Q: A tyrosine sits on a loop of the bacterial protein CutC (family PF03932), at a site it shares with prolines and many charged side chains. A 92-residue helical minibinder is modelled against that site, and these are the sequences.

Target: MKNIKIEICAGSFEDAVLAEKAGASRIELNSSLFLGGLTPSLGTLKLVKKETHLEVMAMVRPRAAGFFYSSYEYKTMLEDAKLFIDNGADGLVFGFLKKDGTIDAKRCEALIKIAESRDKVFHRAIDVVPDPLKALDELISLGFTRVLTSGQEPTAYEGADLIAKMVKRAKGRIEILPGGGITEKNASKIIKLTGVDQIHFAALKRREEPSTKANPSIYYGGALYPPEDSIEVAGLDEMTKVIKSL

Starting binder: GAEYVKRVFDAYAQAYYDYAKAGEFLKQIQTLTLAHLLVLKEEKEVSIESVEKLIELAQDILKHPLIEKYRNRVNIRIEEAEELLAEKKAAQ

Predicted complex (target, then binder):
Amino acid sequence: MKNIKIEICAGSFEDAVLAEKAGASRIELNSSLFLGGLTPSLGTLKLVKKETHLEVMAMVRPRAAGFFYSSYEYKTMLEDAKLFIDNGADGLVFGFLKKDGTIDAKRCEALIKIAESRDKVFHRAIDVVPDPLKALDELISLGFTRVLTSGQEPTAYEGADLIAKMVKRAKGRIEILPGGGITEKNASKIIKLTGVDQIHFAALKRREEPSTKANPSIYYGGALYPPEDSIEVAGLDEMTKVIKSL
Amino acid sequence: GAEYVKRVFDAYAQAYYDYAKAGEFLKQIQTLTLAHLLVLKEEKEVSIESVEKLIELAQDILKHPLIEKYRNRVNIRIEEAEELLAEKKAAQ
């Protein structure tokens, strides 16, 4: 009952190294966590697989915003998926929606085929579908290993009721992975309310990045937030606090 | 730092009031969500005053005629903010 699998949402090779040090055995590997997590570089994947013993779920998400992709974006996702599988990813993380917000089964099947026997994880696109329990049935039928969800709320704690319904409906045929706003204060509450046996979180801290201080009028992201004189990185103490709260 | 977090929080609080004045209920809810997530993310830097304001905004929107679908979410936010407020006051 206290054997909870820990998946860290990692945005870099350094994040992965610190996640393993904190005691996690699995990561979701991304770039650009501020944008919700995008496709990581192949170089990052190769370093993580070489330098750690982590299970690595590689994100396949070529750009921010929603999950209705152009043919060009879809083609990119296919190529990235092939490269990740060929270079040691233990699973792929993706989500395809049609224009109306329902699951695009045909595109999902293409990436499922590329992943073969590795993990196939549908991400938080489930949190915006019109009928989440029907969508869950579809994910089971398609052969997904796991779904990452906040229960269609901004945080998993707010969504715990729906997550619990998903766990009951799944009957073990797909893993239900809560994610979104999980902290040392709510992790145990979420587990108790939902009956899940795994959690997904990022526990970030800010680190100074001073190299641009000579001209603070320049913003490379085109926005004033987040600040560009610091970066968010995995916090070893912060991750450990969540893990110890279990 | 703390000054930066306060500026971002105050911008969300102002946006909440602006949307309330404009009758934009869903945008009030969205803005309250962003303010709450900022407070959770920046627990160490956020002021007692900002946490108290967050609770005030949450209590205000509970009175809104369209709140029923969102009531559980807002009640959880009040619970989490009150826990944080108590921790911060105990540390004074």

How do they meet?

A: The binder's helix 1 lies against that tyrosine, the target's Tyr225. Helix 2 reaches the target's Pro154, Lys185, Glu232 and Glu238, while helix 4 runs past its Glu153, Tyr157, Glu158 and Lys189. All structures and binding outcomes here come from computation, with no measurement behind them.

Q: Each round makes replacements in the working design, the best binder so far. What happens with Y4R/E87Q, in helices 1 and 4?

A: The pair comes out behind in the prediction. Tyr4 originally rests against the target's Tyr225 and Pro227, and Glu87 forms a salt bridge with its Lys185. The variant has no reliable placement, and the effects of adding a charge at one site and removing one at the other cannot be separated.

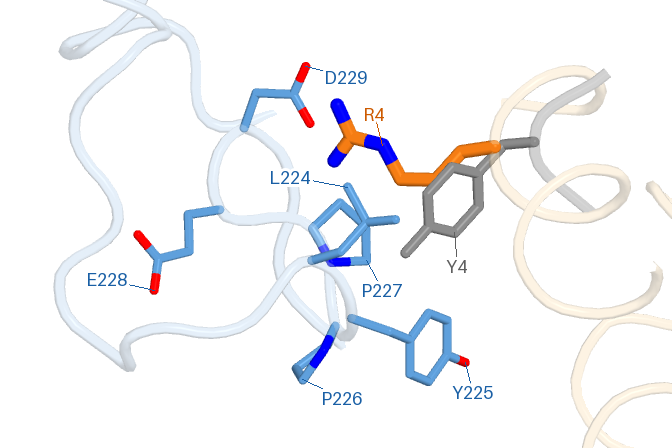
Y4R beside the target's Tyr225 and Pro227, with the old side chain gray, the new one orange and target residues blue. Here and below, any dashes link polar atoms that lie close in one sampled model; the text counts only contacts that most of the models share.

Q: And E87D alone?

A: It is predicted to be neutral. Aspartate keeps the salt bridge to the target's Lys185, so a shorter acid seems to serve equally well. The working design keeps Glu87.

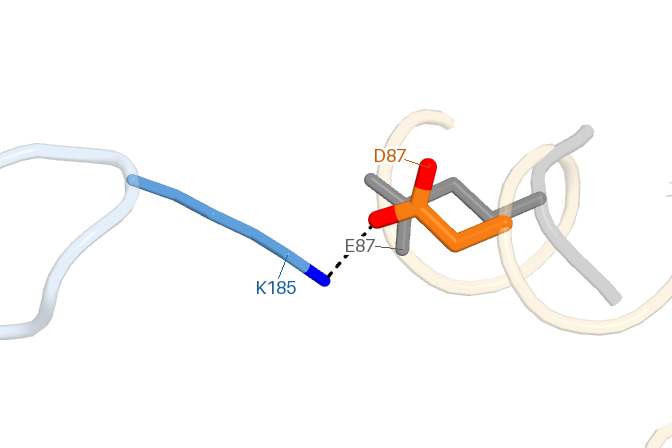
E87D with the target's Lys185.

Q: What about E80F, in helix 4?

A: Computed binding goes down. Glu80 only grazes the target's Tyr157 and Asn186, yet phenylalanine leaves the binding mode uncertain. A bulky nonpolar ring may suit this partly polar spot poorly.

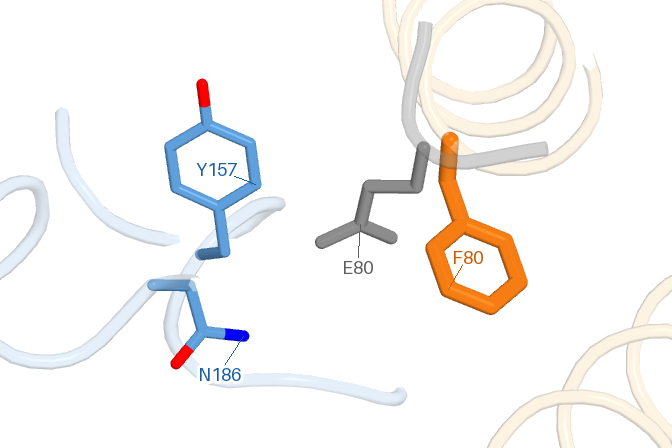
E80F near the target's Tyr157 and Asn186.

Q: How does E80Q compare?

A: It is also a predicted loss, again without a dependable pose. Glutamine is about the size of glutamate but uncharged, which suggests that the charge matters, although the faint original contacts do not show why.

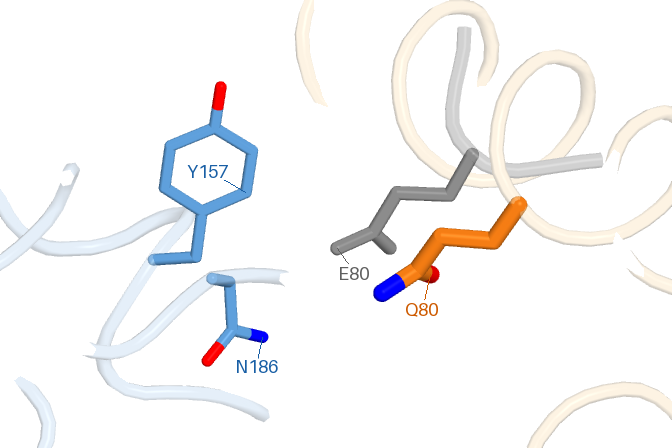
E80Q with the target's Tyr157 and Asn186.

Q: What does L37E do in helix 2?

A: Computed binding is essentially unchanged. Leu37 just brushes the target's Thr155, and glutamate finds no lasting partner. The salt bridges from binder Lys44 to target Glu238 and from binder Glu79 to target Lys189 also disappear, so they may be dispensable. Leu37 stays.

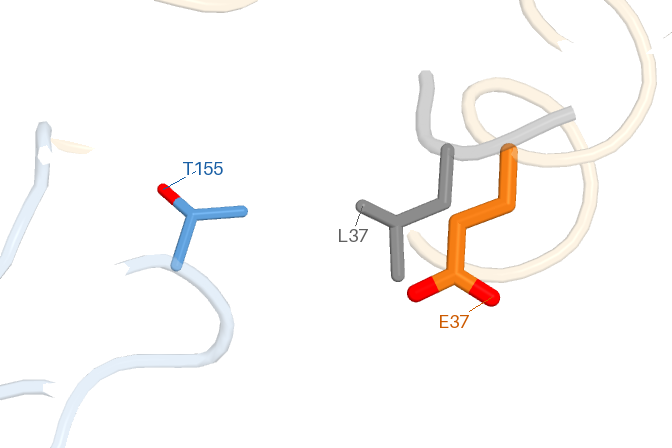
L37E near the target's Thr155.

Q: And E80S/E83V, both in helix 4?

A: Together they are predicted to be deleterious, and the complex cannot be modelled with confidence. Valine cannot make Glu83's salt bridge to the target's Lys189, while serine removes the acid near its Tyr157 and Asn186. Either change could be responsible.

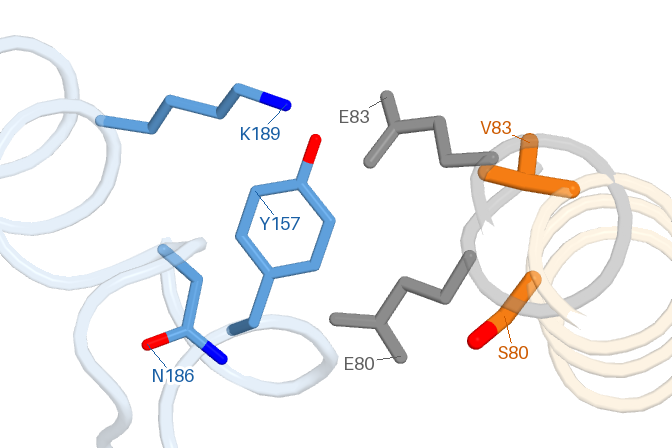
E80S/E83V with the target's Tyr157, Asn186 and Lys189.

Q: What comes of K41E/E43G in helix 2?

A: A predicted loss, with no trustworthy pose. Lys41 pairs with the target's Glu232, so reversing its charge could turn attraction into repulsion. Glycine removes Glu43's bridge to the target's Lys185, along with its unfavorable proximity to Glu184, and tends to loosen helices. The individual effects remain unknown.

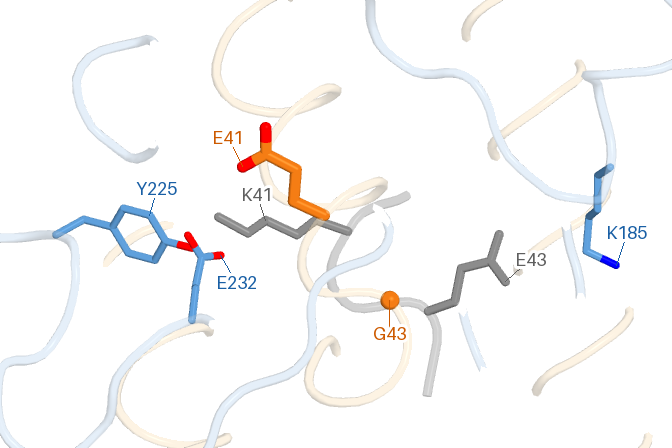
K41E/E43G with the target's Lys185, Tyr225 and Glu232.

Q: How does Y4A fare?

A: The prediction has it level with the working design. Alanine gives up the ring's contacts with the target's Tyr225 and Pro227 and makes no stable ones of its own, so the ring apparently adds little overall. The replacement is not kept.

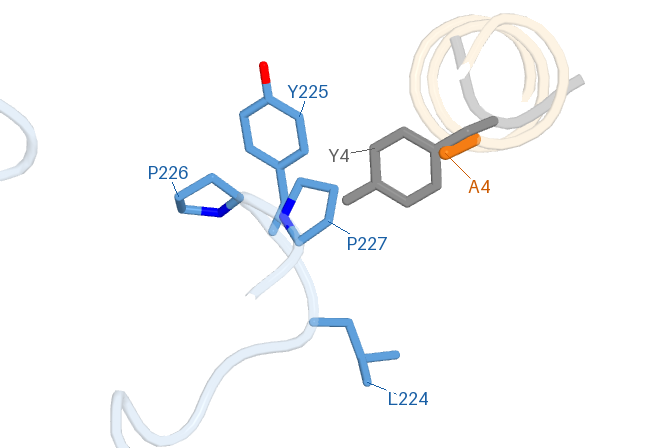
Y4A beside the target's loop from Leu224 to Pro227.

Q: What about R77Q, in helix 4?

A: Computed binding goes up sharply, and this becomes the working design. Arg77's salt bridge to the target's Glu158 gives way to a hydrogen bond from glutamine. The binder's Glu79 now rests against the target's Tyr157, and its Glu80 hydrogen-bonds to Asn186. The smaller, neutral side chain may let the helix settle better, a benefit that could outweigh a salt bridge.

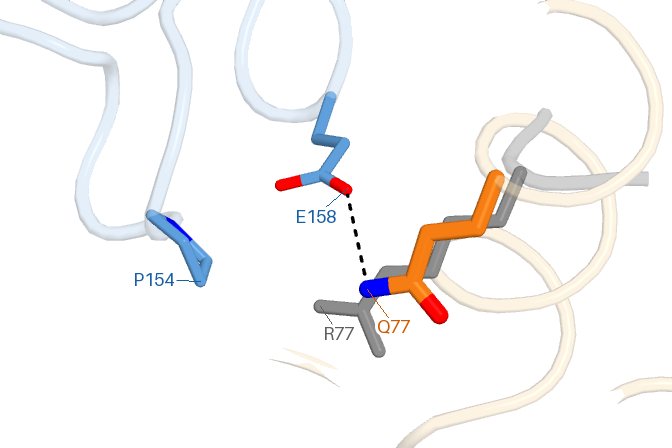
R77Q with the target's Pro154 and Glu158.

Q: And R73Y, one helical turn away?

A: It comes out far behind in the prediction. Arg73 forms a salt bridge with the target's Glu153 and lies along its Pro154 and Glu158. Tyrosine offers surface for packing but no positive charge, and the variant has no convincing placement.

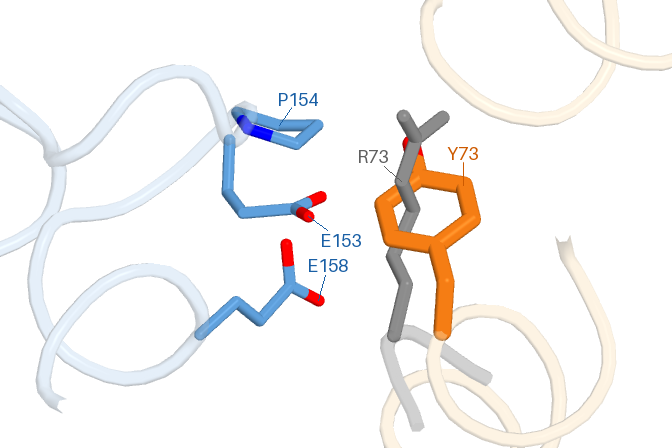
R73Y with the target's Glu153, Pro154 and Glu158.

Q: What happens with Y4F/R73E?

A: The predicted loss is large, and the pose is uncertain. Tyr4, now touching the target's Pro227, loses only a hydroxyl, whereas position 73 turns negative beside the target's Glu153 and Glu158. The charge reversal is the likelier cause, though this pair does not isolate it.

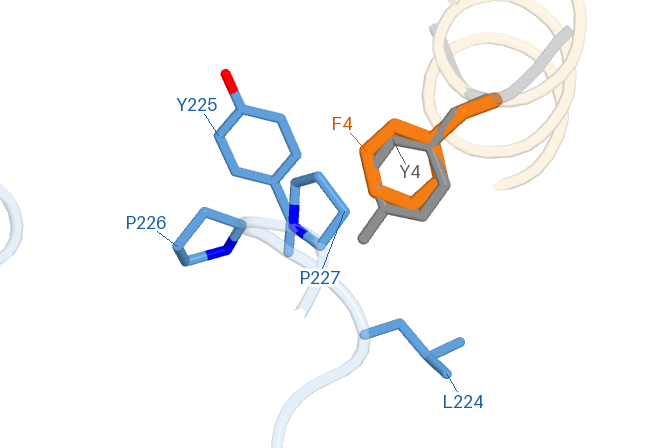
Y4F near the target's Tyr225 and Pro227, with the variant laid onto the earlier design's pose.

Q: And Y4I by itself?

A: It is predicted to be beneficial and joins Gln77 in the working design. Where tyrosine touches the target's Pro227, isoleucine leans on its Leu224. Binder Leu37 also gains contact with target Pro154, and binder Glu42 with target Tyr225. A branched hydrophobic side chain may fit this loop better than a ring while reaching farther than alanine.

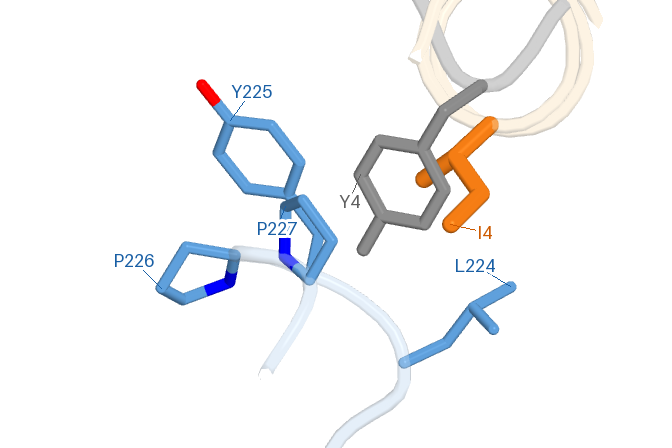
Y4I beside the target's Leu224, Tyr225, Pro226 and Pro227.

Q: What does E80D do?

A: Computed binding falls. Glu80 by now lies against the target's Tyr157 and hydrogen-bonds to its Asn186, but aspartate only skims Tyr157. Binder Gln77 loses its hydrogen bond to target Glu158 as well. New contact between binder Lys41 and target Tyr225, and less like-charge crowding at target Glu184, do not compensate. Position 80 seems to need glutamate's length as well as its charge.

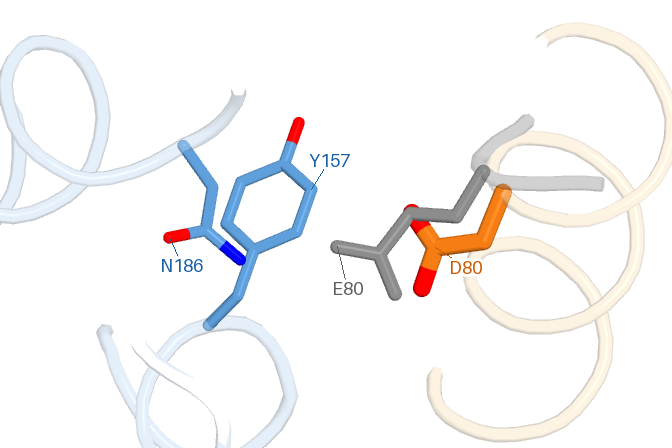
E80D with the target's Tyr157 and Asn186.

Q: How about R73L?

A: It is predicted to be strongly deleterious, with no settled binding mode. Leucine might cover some of the target's Pro154, but it cannot replace arginine's bridge to the target's Glu153.

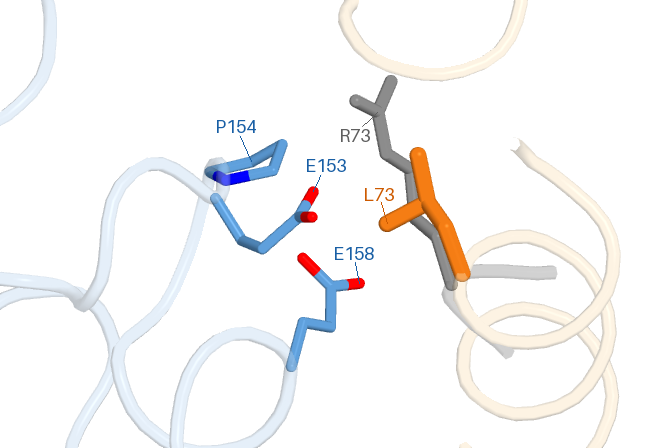
R73L with the target's Glu153, Pro154 and Glu158.

Q: And R73M?

A: This too is a large predicted loss without a reliable pose. Methionine resembles arginine's long, flexible stem but lacks the charged tip. Every substitute tried here removes the positive charge, which suggests that this acidic patch of the target calls for it.

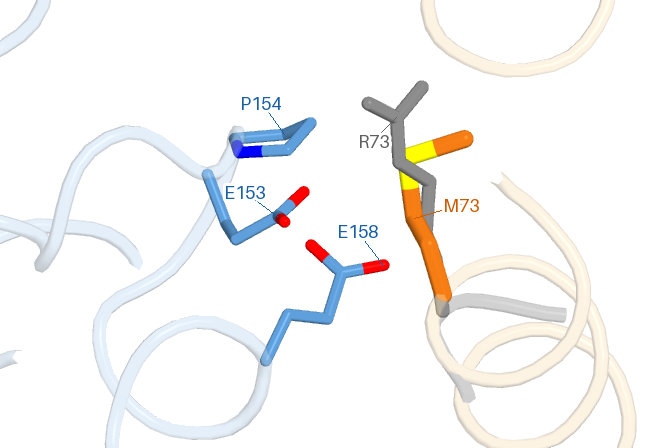
R73M with the target's Glu153, Pro154 and Glu158.

Q: What comes of K41S/E42W in helix 2?

A: Computed binding drops steeply. Serine loses Lys41's bridge to the target's Glu232 and finds no consistent partner. Glu42, despite lying near that same acid, rests on the target's Tyr225 and hydrogen-bonds to it, whereas tryptophan only brushes its Arg206. Binder Leu38 also comes away from Tyr225. The loss cannot be assigned to either replacement alone.

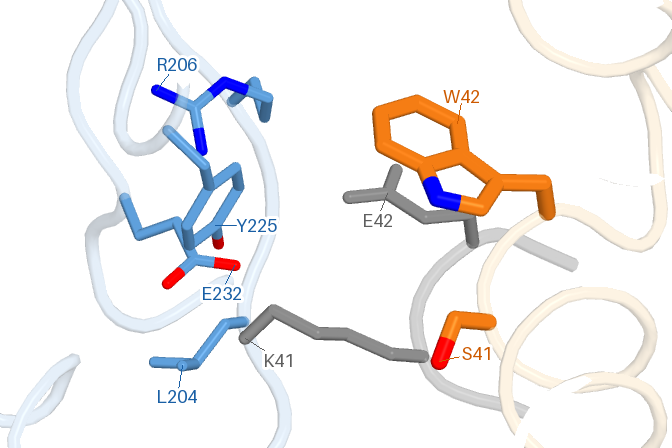
K41S/E42W with the target's Leu204, Arg206, Tyr225 and Glu232.

Q: And V8L/T33S, in helices 1 and 2?

A: The pair comes out ahead in the prediction and is kept. Leu8 touches the target's Tyr225 as valine did, and Ser33 touches its Pro154 as threonine did. Binder Ile4 now reaches Tyr225, while binder Leu37 leaves Pro154. Closer packing around the tyrosine could explain the gain, but neither replacement is tested separately.

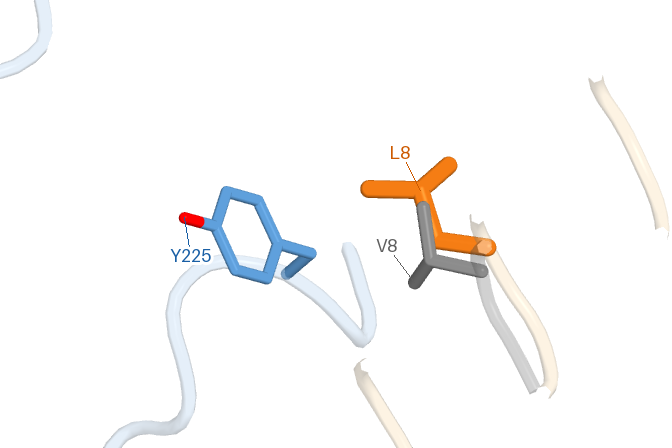
V8L beside the target's Tyr225.

Q: Which design is best overall?

A: The one carrying Y4I/V8L/T33S/R77Q. It comes out far ahead of the start in the prediction, with a confidently modelled interface.

Final binder: GAEIVKRLFDAYAQAYYDYAKAGEFLKQIQTLSLAHLLVLKEEKEVSIESVEKLIELAQDILKHPLIEKYRNRVNIQIEEAEELLAEKKAAQ

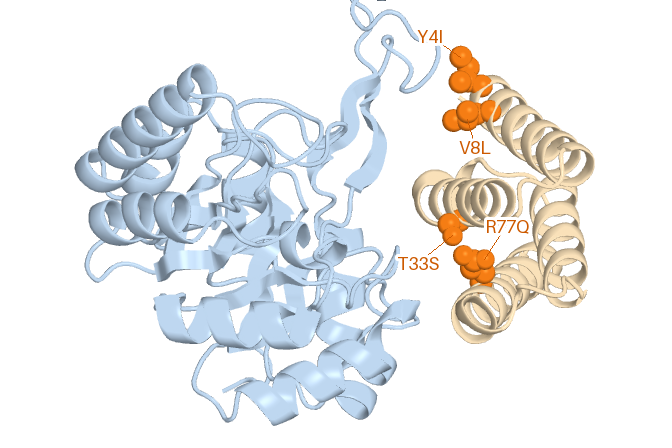
The final complex, with the target pale blue, the binder pale orange and side chains that differ from the start as orange spheres.

Q: What does this target want from a binder?

A: The predictions favor aliphatic side chains around the target's Tyr225, supplied by binder Ile4, Leu8 and Leu38, with Glu42 adding a hydrogen bond. At the target's Glu153, Pro154 and Glu158, they favor arginine at binder position 73 but neutral glutamine at 77, with Ser33 and Ile76 packing alongside. Position 80 does best as glutamate, which reaches the target's Tyr157 and Asn186.

Complementary charges complete the modelled interface. Binder Lys41 and Lys44 meet target Glu232 and Glu238, binder Glu79 and Glu83 meet target Lys189, and binder Glu43 and Glu87 meet target Lys185. The evidence for these individual bridges is thinner, and position 87 tolerates aspartate.

The predictions argue most clearly against removing the positive charge at binder position 73, and against shortening or neutralizing Glu80. They also disfavor changing Lys41 together with Glu42 or Glu43 in the ways tried here.